# Substitutions in a minibinder against integration host factor subunit beta

The starting design is a 63-residue minibinder that lays three helices across integration host factor subunit beta.

Target sequence: MKKTDLISSIFDSCNISKSDAKNSVEVILQKITDSIVSGDGVEVRGFGAFNKKHRKARQGINPKTGQKTQVEEKSVPSFKAGKSLKDLVNKSSD

Starting binder: PMSLRDIAAELASQPGMLLAAIAANELNRIIQRLLKSKDGGKEALEIGEAMLEGVPEYYDDYQ

At the binder's N terminus, Met2 forms backbone hydrogen bonds with target Gly41 and Glu43. Helix 1 rests against target Val27, Lys31 and Val44, with binder Glu10 forming a salt bridge to the lysine. Helix 2 runs from target Asp20 and Ser24 to Phe47 and Leu85, while helix 3 meets target Met1, Leu29, Phe50 and Pro77, among others.

All structures and outcomes here are computational predictions, untested by experiment. Each round makes substitutions in the best binder so far, the incumbent, and is judged against it.

## Round 1: L19N and A23L

Together, L19N and A23L leave predicted affinity about the same. In helix 2, binder Asn19 largely gives up the contact with target Asp20, while Leu23 reaches target Phe11, Cys14 and Ile16 in a region alanine scarcely filled. Gain and loss may cancel, and neither substitution is kept.

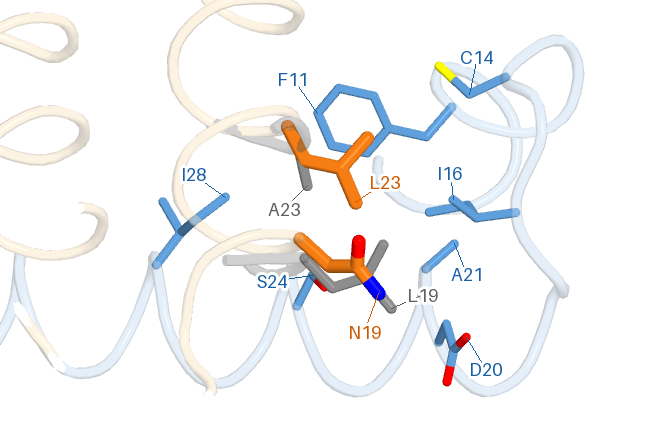
A23L and L19N near target Phe11, Cys14, Ile16 and Asp20, with old side chains gray, new ones orange and target residues blue. Only one of the repeated predictions is pictured each time, with dashes for its possible hydrogen bonds; the description keeps to bonds found in a majority of the models.

## Round 2: L35T and E46F

L35T with E46F is predicted to be tolerated, without advantage. Binder Thr35 retains target Phe47 but loses the leucine's contacts with Gly46 and Leu85. Binder Phe46 lies against target Met1, as glutamate did. The starting design remains the incumbent.

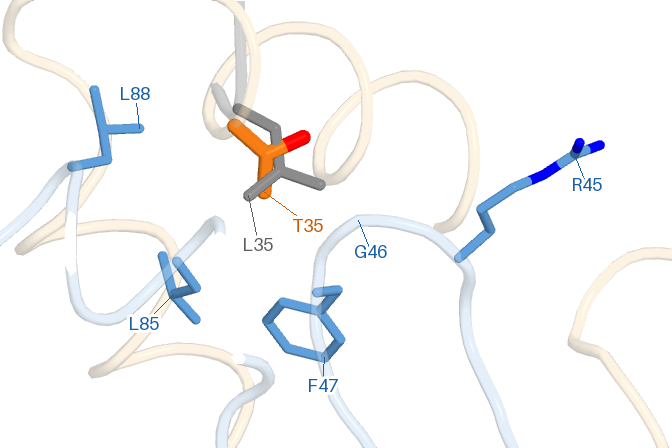
L35T beside target Gly46, Phe47 and Leu85.

## Round 3: P56E

P56E is predicted to improve binding. Binder Pro56 had no consistent partner, whereas Glu56 rests on target Pro77. Nearby, binder Val55 gains target Ile32, and binder Tyr58 gains target Gln30 and Thr33. Proline restricts the backbone and lacks an amide hydrogen, so its removal plausibly lets helix 3 settle against the target. Glu56 is carried forward.

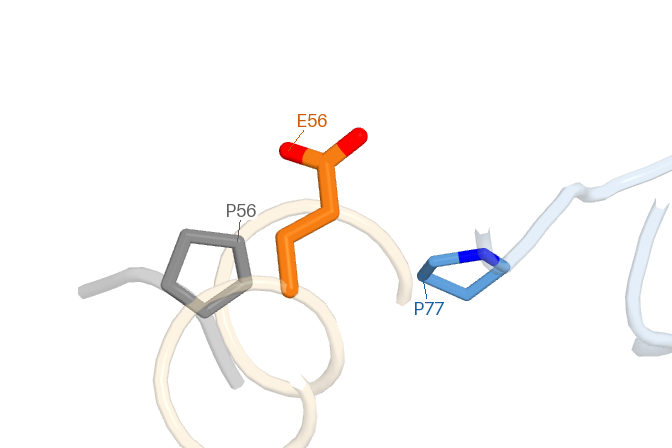
P56E beside target Pro77, with the old binder superimposed on the new pose.

## Round 4: L52H

With L52H, predicted binding is essentially unchanged. Binder Leu52 lies along the target strand at Pro77, Ser78 and Phe79. Histidine stays against Ser78 and Phe79 and trades packing at Pro77 for a hydrogen bond to its backbone, apparently an even exchange. The incumbent stands.

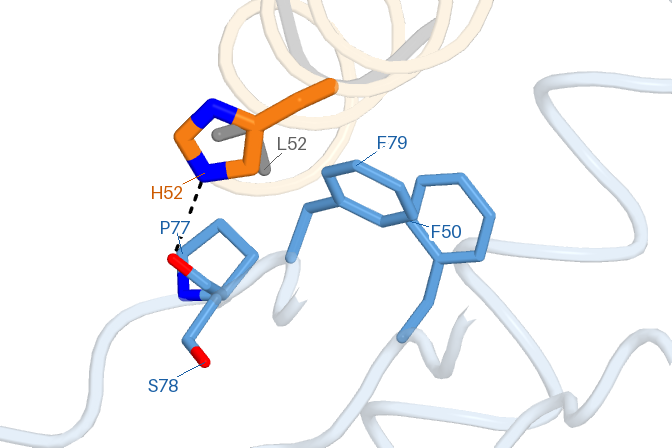
L52H alongside target Pro77, Ser78 and Phe79.

## Round 5: K38L and E56D

The pair K38L and E56D gives a comparable predicted binder and is not adopted. Binder loop position 38 only grazes target Leu88 with either side chain, and Asp56 preserves the contact with target Pro77. A salt bridge appears between binder Glu53 and target Lys2, with no net benefit.

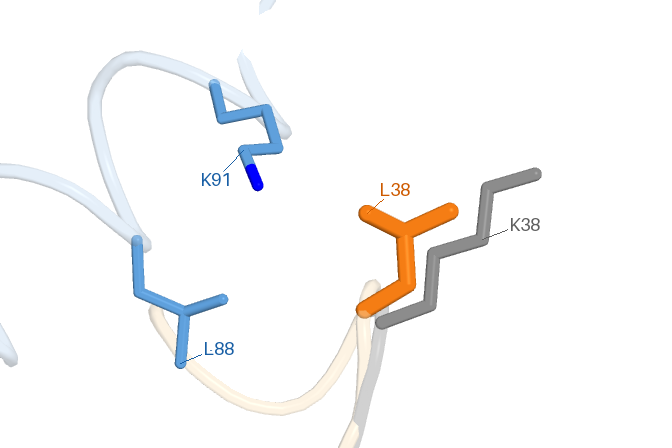
K38L near target Leu88 and Lys91.

## Round 6: L4I

L4I has no appreciable effect on predicted affinity. Both isomers sit against target Val44 from helix 1, suggesting that this hydrophobic contact accepts either branching pattern. Leucine is retained.

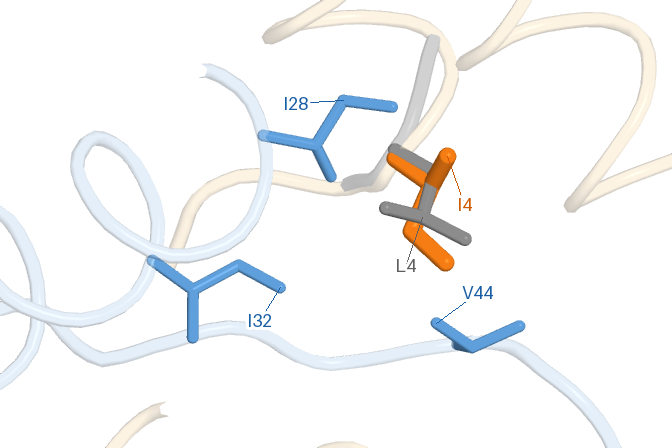
L4I with target Ile28, Ile32 and Val44.

## Round 7: E43R and Y62R

Predicted affinity increases with E43R and Y62R. Binder Arg43 hydrogen-bonds to target Ser9, where glutamate had no lasting contact. Binder Tyr62 touched target Thr33 and Val37 and hydrogen-bonded to Asp34. Arginine loses Val37 but keeps Thr33, forms a salt bridge with Asp34 and hydrogen-bonds to target Gln30.

Long hydrogen-bond donors may suit these polar helix surfaces, although the two contributions cannot be separated. Binder Glu56 loses its contact with target Pro77. Both arginines enter the incumbent.

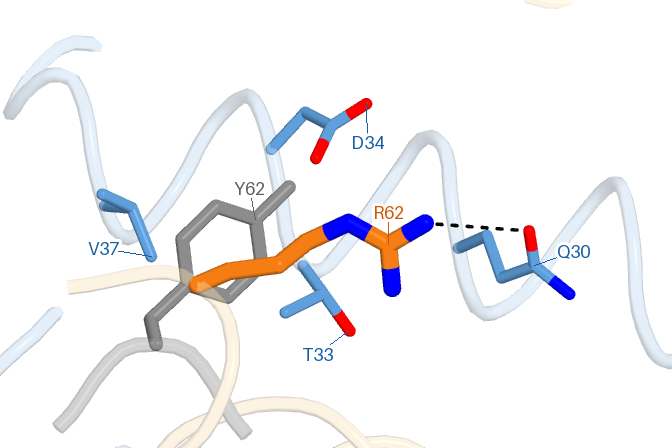
Y62R among target Gln30, Thr33, Asp34 and Val37.

## Round 8: L52H and G54A

Combining L52H with G54A yields a better predicted binder, and both are kept. Binder His52 retains target Ser78 and Phe79 but not Pro77, while Ala54 only brushes target Lys3 and Leu29. Other helix 3 contacts shift: binder Tyr58 gains a hydrogen bond to target Lys3 as binder Glu57 loses its salt bridge there, and binder Arg43 and Glu56 meet target Met1 and Pro77, respectively.

Since L52H alone was neutral earlier, alanine may help by stabilizing the helix in place of flexible glycine.

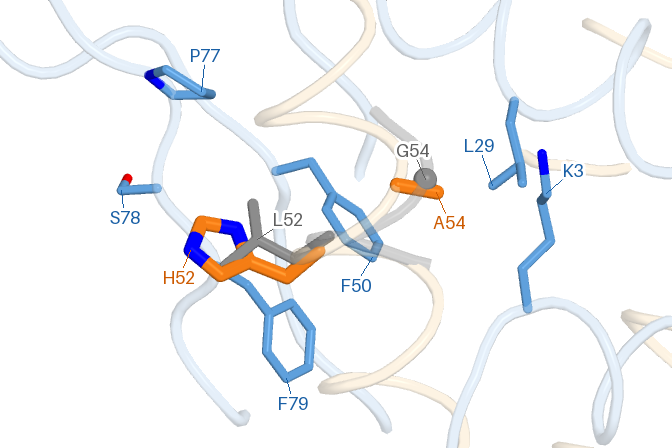
L52H and G54A with target Lys3, Leu29, Pro77, Ser78 and Phe79.

## Round 9: V55Y

V55Y is predicted to impair binding severely. Binder Val55 fits against target Ile32 and Pro77; tyrosine keeps Pro77 but exchanges Ile32 for Thr33 and Ile36. Binder Met51, Tyr58 and Tyr59 lose their respective contacts with target Phe47, Lys3 and Ile36. The ring is probably too bulky for this site and disturbs its neighbors. Valine stays.

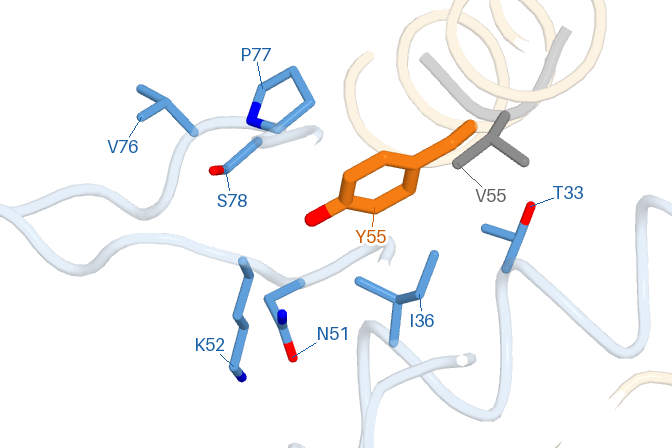
V55Y among target Thr33, Ile36 and Pro77.

## Round 10: H52L

The reversion H52L leaves predicted binding about level, so His52 remains. Leucine recovers target Pro77, while binder Met51 loses target Phe47. Because this variant still carries Ala54, it points to G54A as the main source of the gain in round 8.

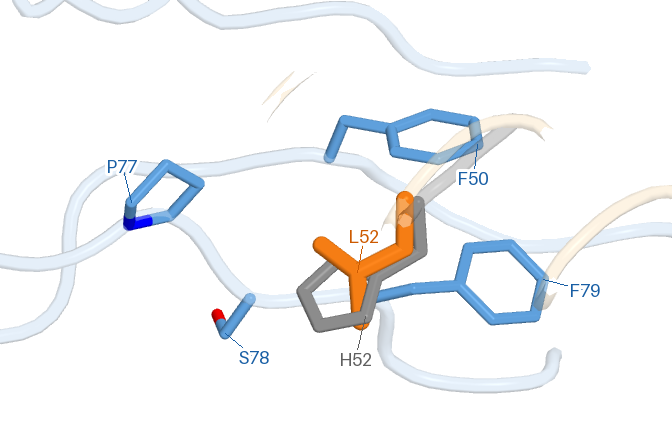
H52L alongside target Phe50, Pro77, Ser78 and Phe79.

## Round 11: R62Q

R62Q is predicted to be neutral. Binder Gln62 hydrogen-bonds to target Asp34 but lacks the arginine's salt bridge and its contacts with target Gln30 and Thr33. A positive charge here therefore seems dispensable, although the incumbent keeps Arg62.

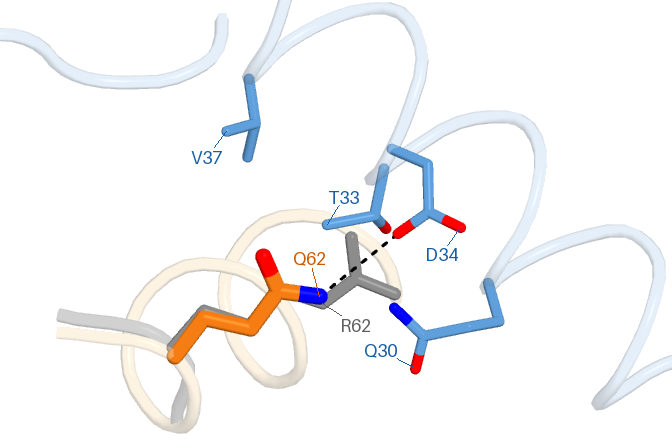
R62Q near target Gln30, Thr33 and Asp34.

## Round 12: P1Y

Predicted binding is weaker with P1Y, which is discarded. Like binder Pro1, tyrosine lies against target Val42 and Glu43, and it adds further packing and hydrogen bonds to target Asp40 and Asn51. These richer contacts do not explain the decline.

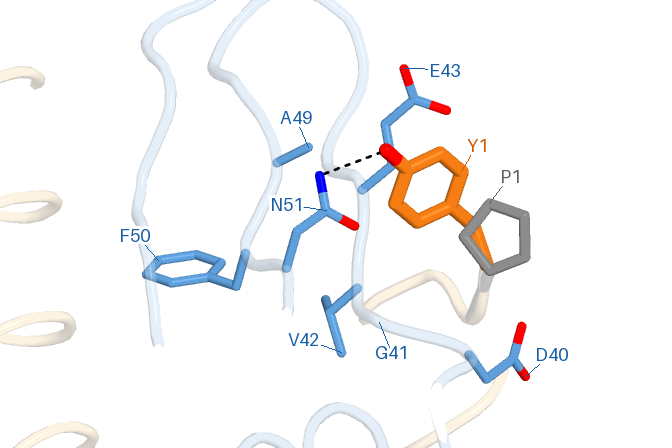
P1Y beside target Asp40, Val42, Glu43 and Asn51.

## Round 13: A23V and G48P

With A23V and G48P, predicted affinity decreases sharply. Both positions previously made only glancing contact; now binder Val23 meets target Ser24 and Ile28, and Pro48 meets target Phe47 and Phe79. However, binder Arg43 and Ile47 lose target Met1, and binder Ala44 loses target Phe47. Distortion of helix 3 by proline is a likely cause, though neither substitution is tested alone. Both are dropped.

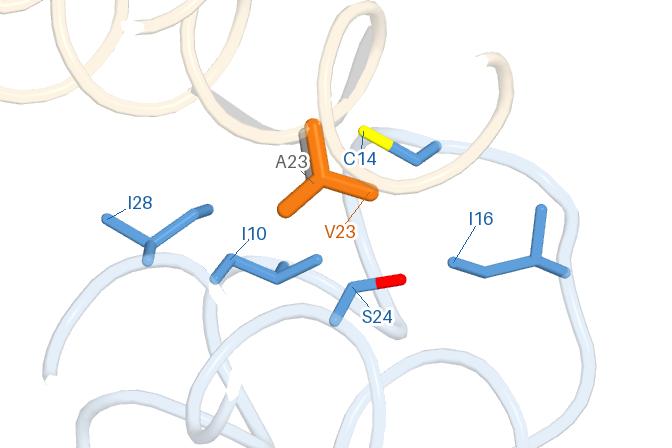
A23V among target Ile10, Cys14, Ser24 and Ile28.

## Round 14: N28D and R62Y

N28D together with R62Y produces a poorer predicted binder, and the incumbent stands. Binder position 28 remains at the fringe of target Val44. Binder Tyr62 hydrogen-bonds to target Gln30 and Asp34 and regains Val37, but cannot form the salt bridge. Glutamine also lacked that bridge without penalty, so the cost may instead come from the tyrosine ring or from placing aspartate's charge near a hydrophobic surface.

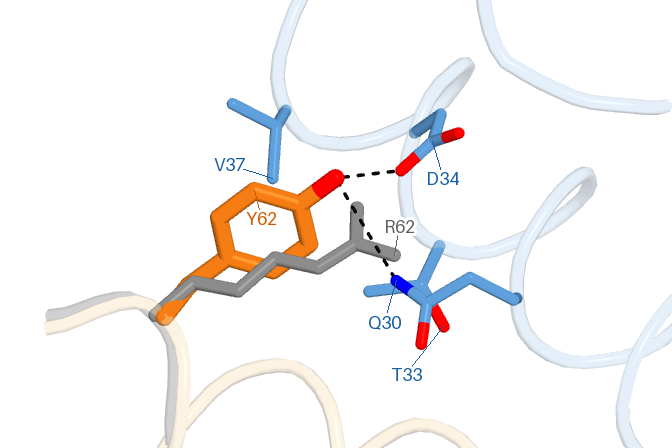
R62Y with target Gln30, Thr33, Asp34 and Val37.

## Round 15: M17E and A20T

M17E and A20T make little difference to predicted affinity and are not retained. Binder Glu17, in a loop, largely withdraws from target Val27, as does binder Leu11. Thr20 preserves the alanine's contacts with target Ser24 and Val27. Some loss of packing around this valine appears tolerable.

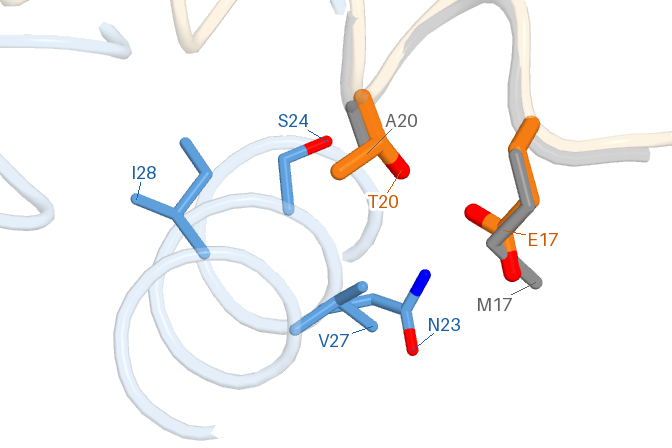
A20T and M17E near target Ser24 and Val27.

## Round 16: A23G and V55M

The combination of A23G and V55M is predicted to be damaging. Binder Gly23, like alanine, makes little contact, but nearby Glu26 loses target Ser13 and Cys14. Binder Met55 keeps target Ile32 and reaches Leu29, Ile36 and Phe50 while leaving Pro77. Glycine may loosen helix 2, methionine may crowd its site, or both. Neither is kept.

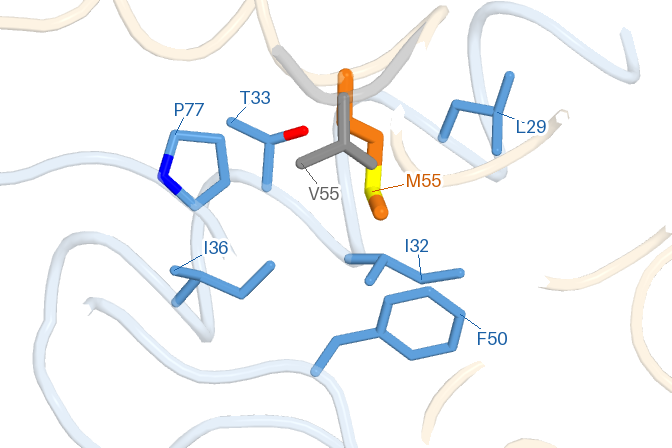
V55M among target Leu29, Ile32, Ile36, Phe50 and Pro77.

## Round 17: M2S and Q32K

Predicted binding holds steady with M2S and Q32K. Binder Ser2 maintains the backbone pairing with target Gly41 and Glu43 and adds hydrogen bonding to Asp40. Binder Lys32 loses the glutamine's hydrogen bond to the backbone of target Arg45. These effects may offset each other, and the incumbent is unchanged.

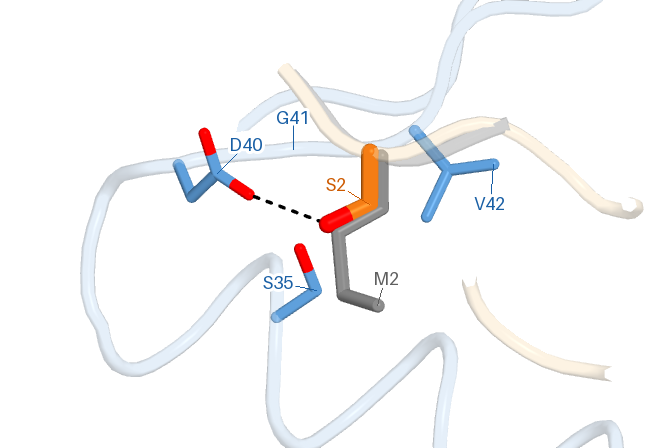
M2S beside target Asp40, Gly41 and Val42.

## The final design and what the predictions favor

The best design is the one from round 8, carrying E43R, L52H, G54A, P56E and Y62R, all in helix 3. It is a far better predicted binder than the starting design, and its interface is modelled with confidence.

Final binder: PMSLRDIAAELASQPGMLLAAIAANELNRIIQRLLKSKDGGKRALEIGEAMHEAVEEYYDDRQ

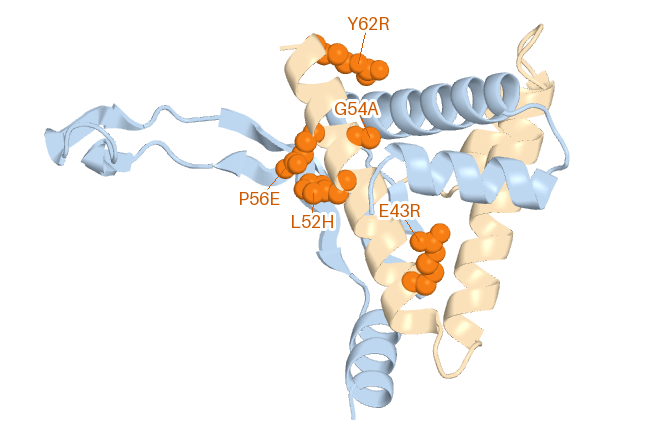
The final complex, with the target pale blue, the binder pale orange and side chains that differ from the start as orange spheres.

The predictions favor a broad hydrophobic interface with polar edges. Binder Leu4, Ile7 and Leu11 cover target Val44, Ile32 and Val27; binder Ile31, Leu35, Ala44 and Met51 surround target Phe47; and binder Tyr58 and Tyr59 lie along the target helix from Leu29 to Val37. Most of these positions were never varied, so their importance is inferred from the structure. Backbone pairing at binder position 2 persists with methionine or serine.

In helix 3, the predictions favor alanine over glycine at 54, glutamate over proline at 56 (aspartate also appears tolerated), and a compact valine at 55 against target Ile32 and Pro77. Binder position 52 accepts leucine or histidine. Arginines at 43 and 62 are favored as a pair, reaching target Ser9 and Asp34, though glutamine serves about as well at 62.

Tyrosine is disfavored at binder position 1 and strongly so at 55. Proline at 48, methionine at 55, glycine at 23 and aspartate at 28 are also suspect, although each was seen only alongside another substitution. Overall, the predictions appear to favor a well-formed, closely seated helix 3 over larger side chains that merely touch more of the target.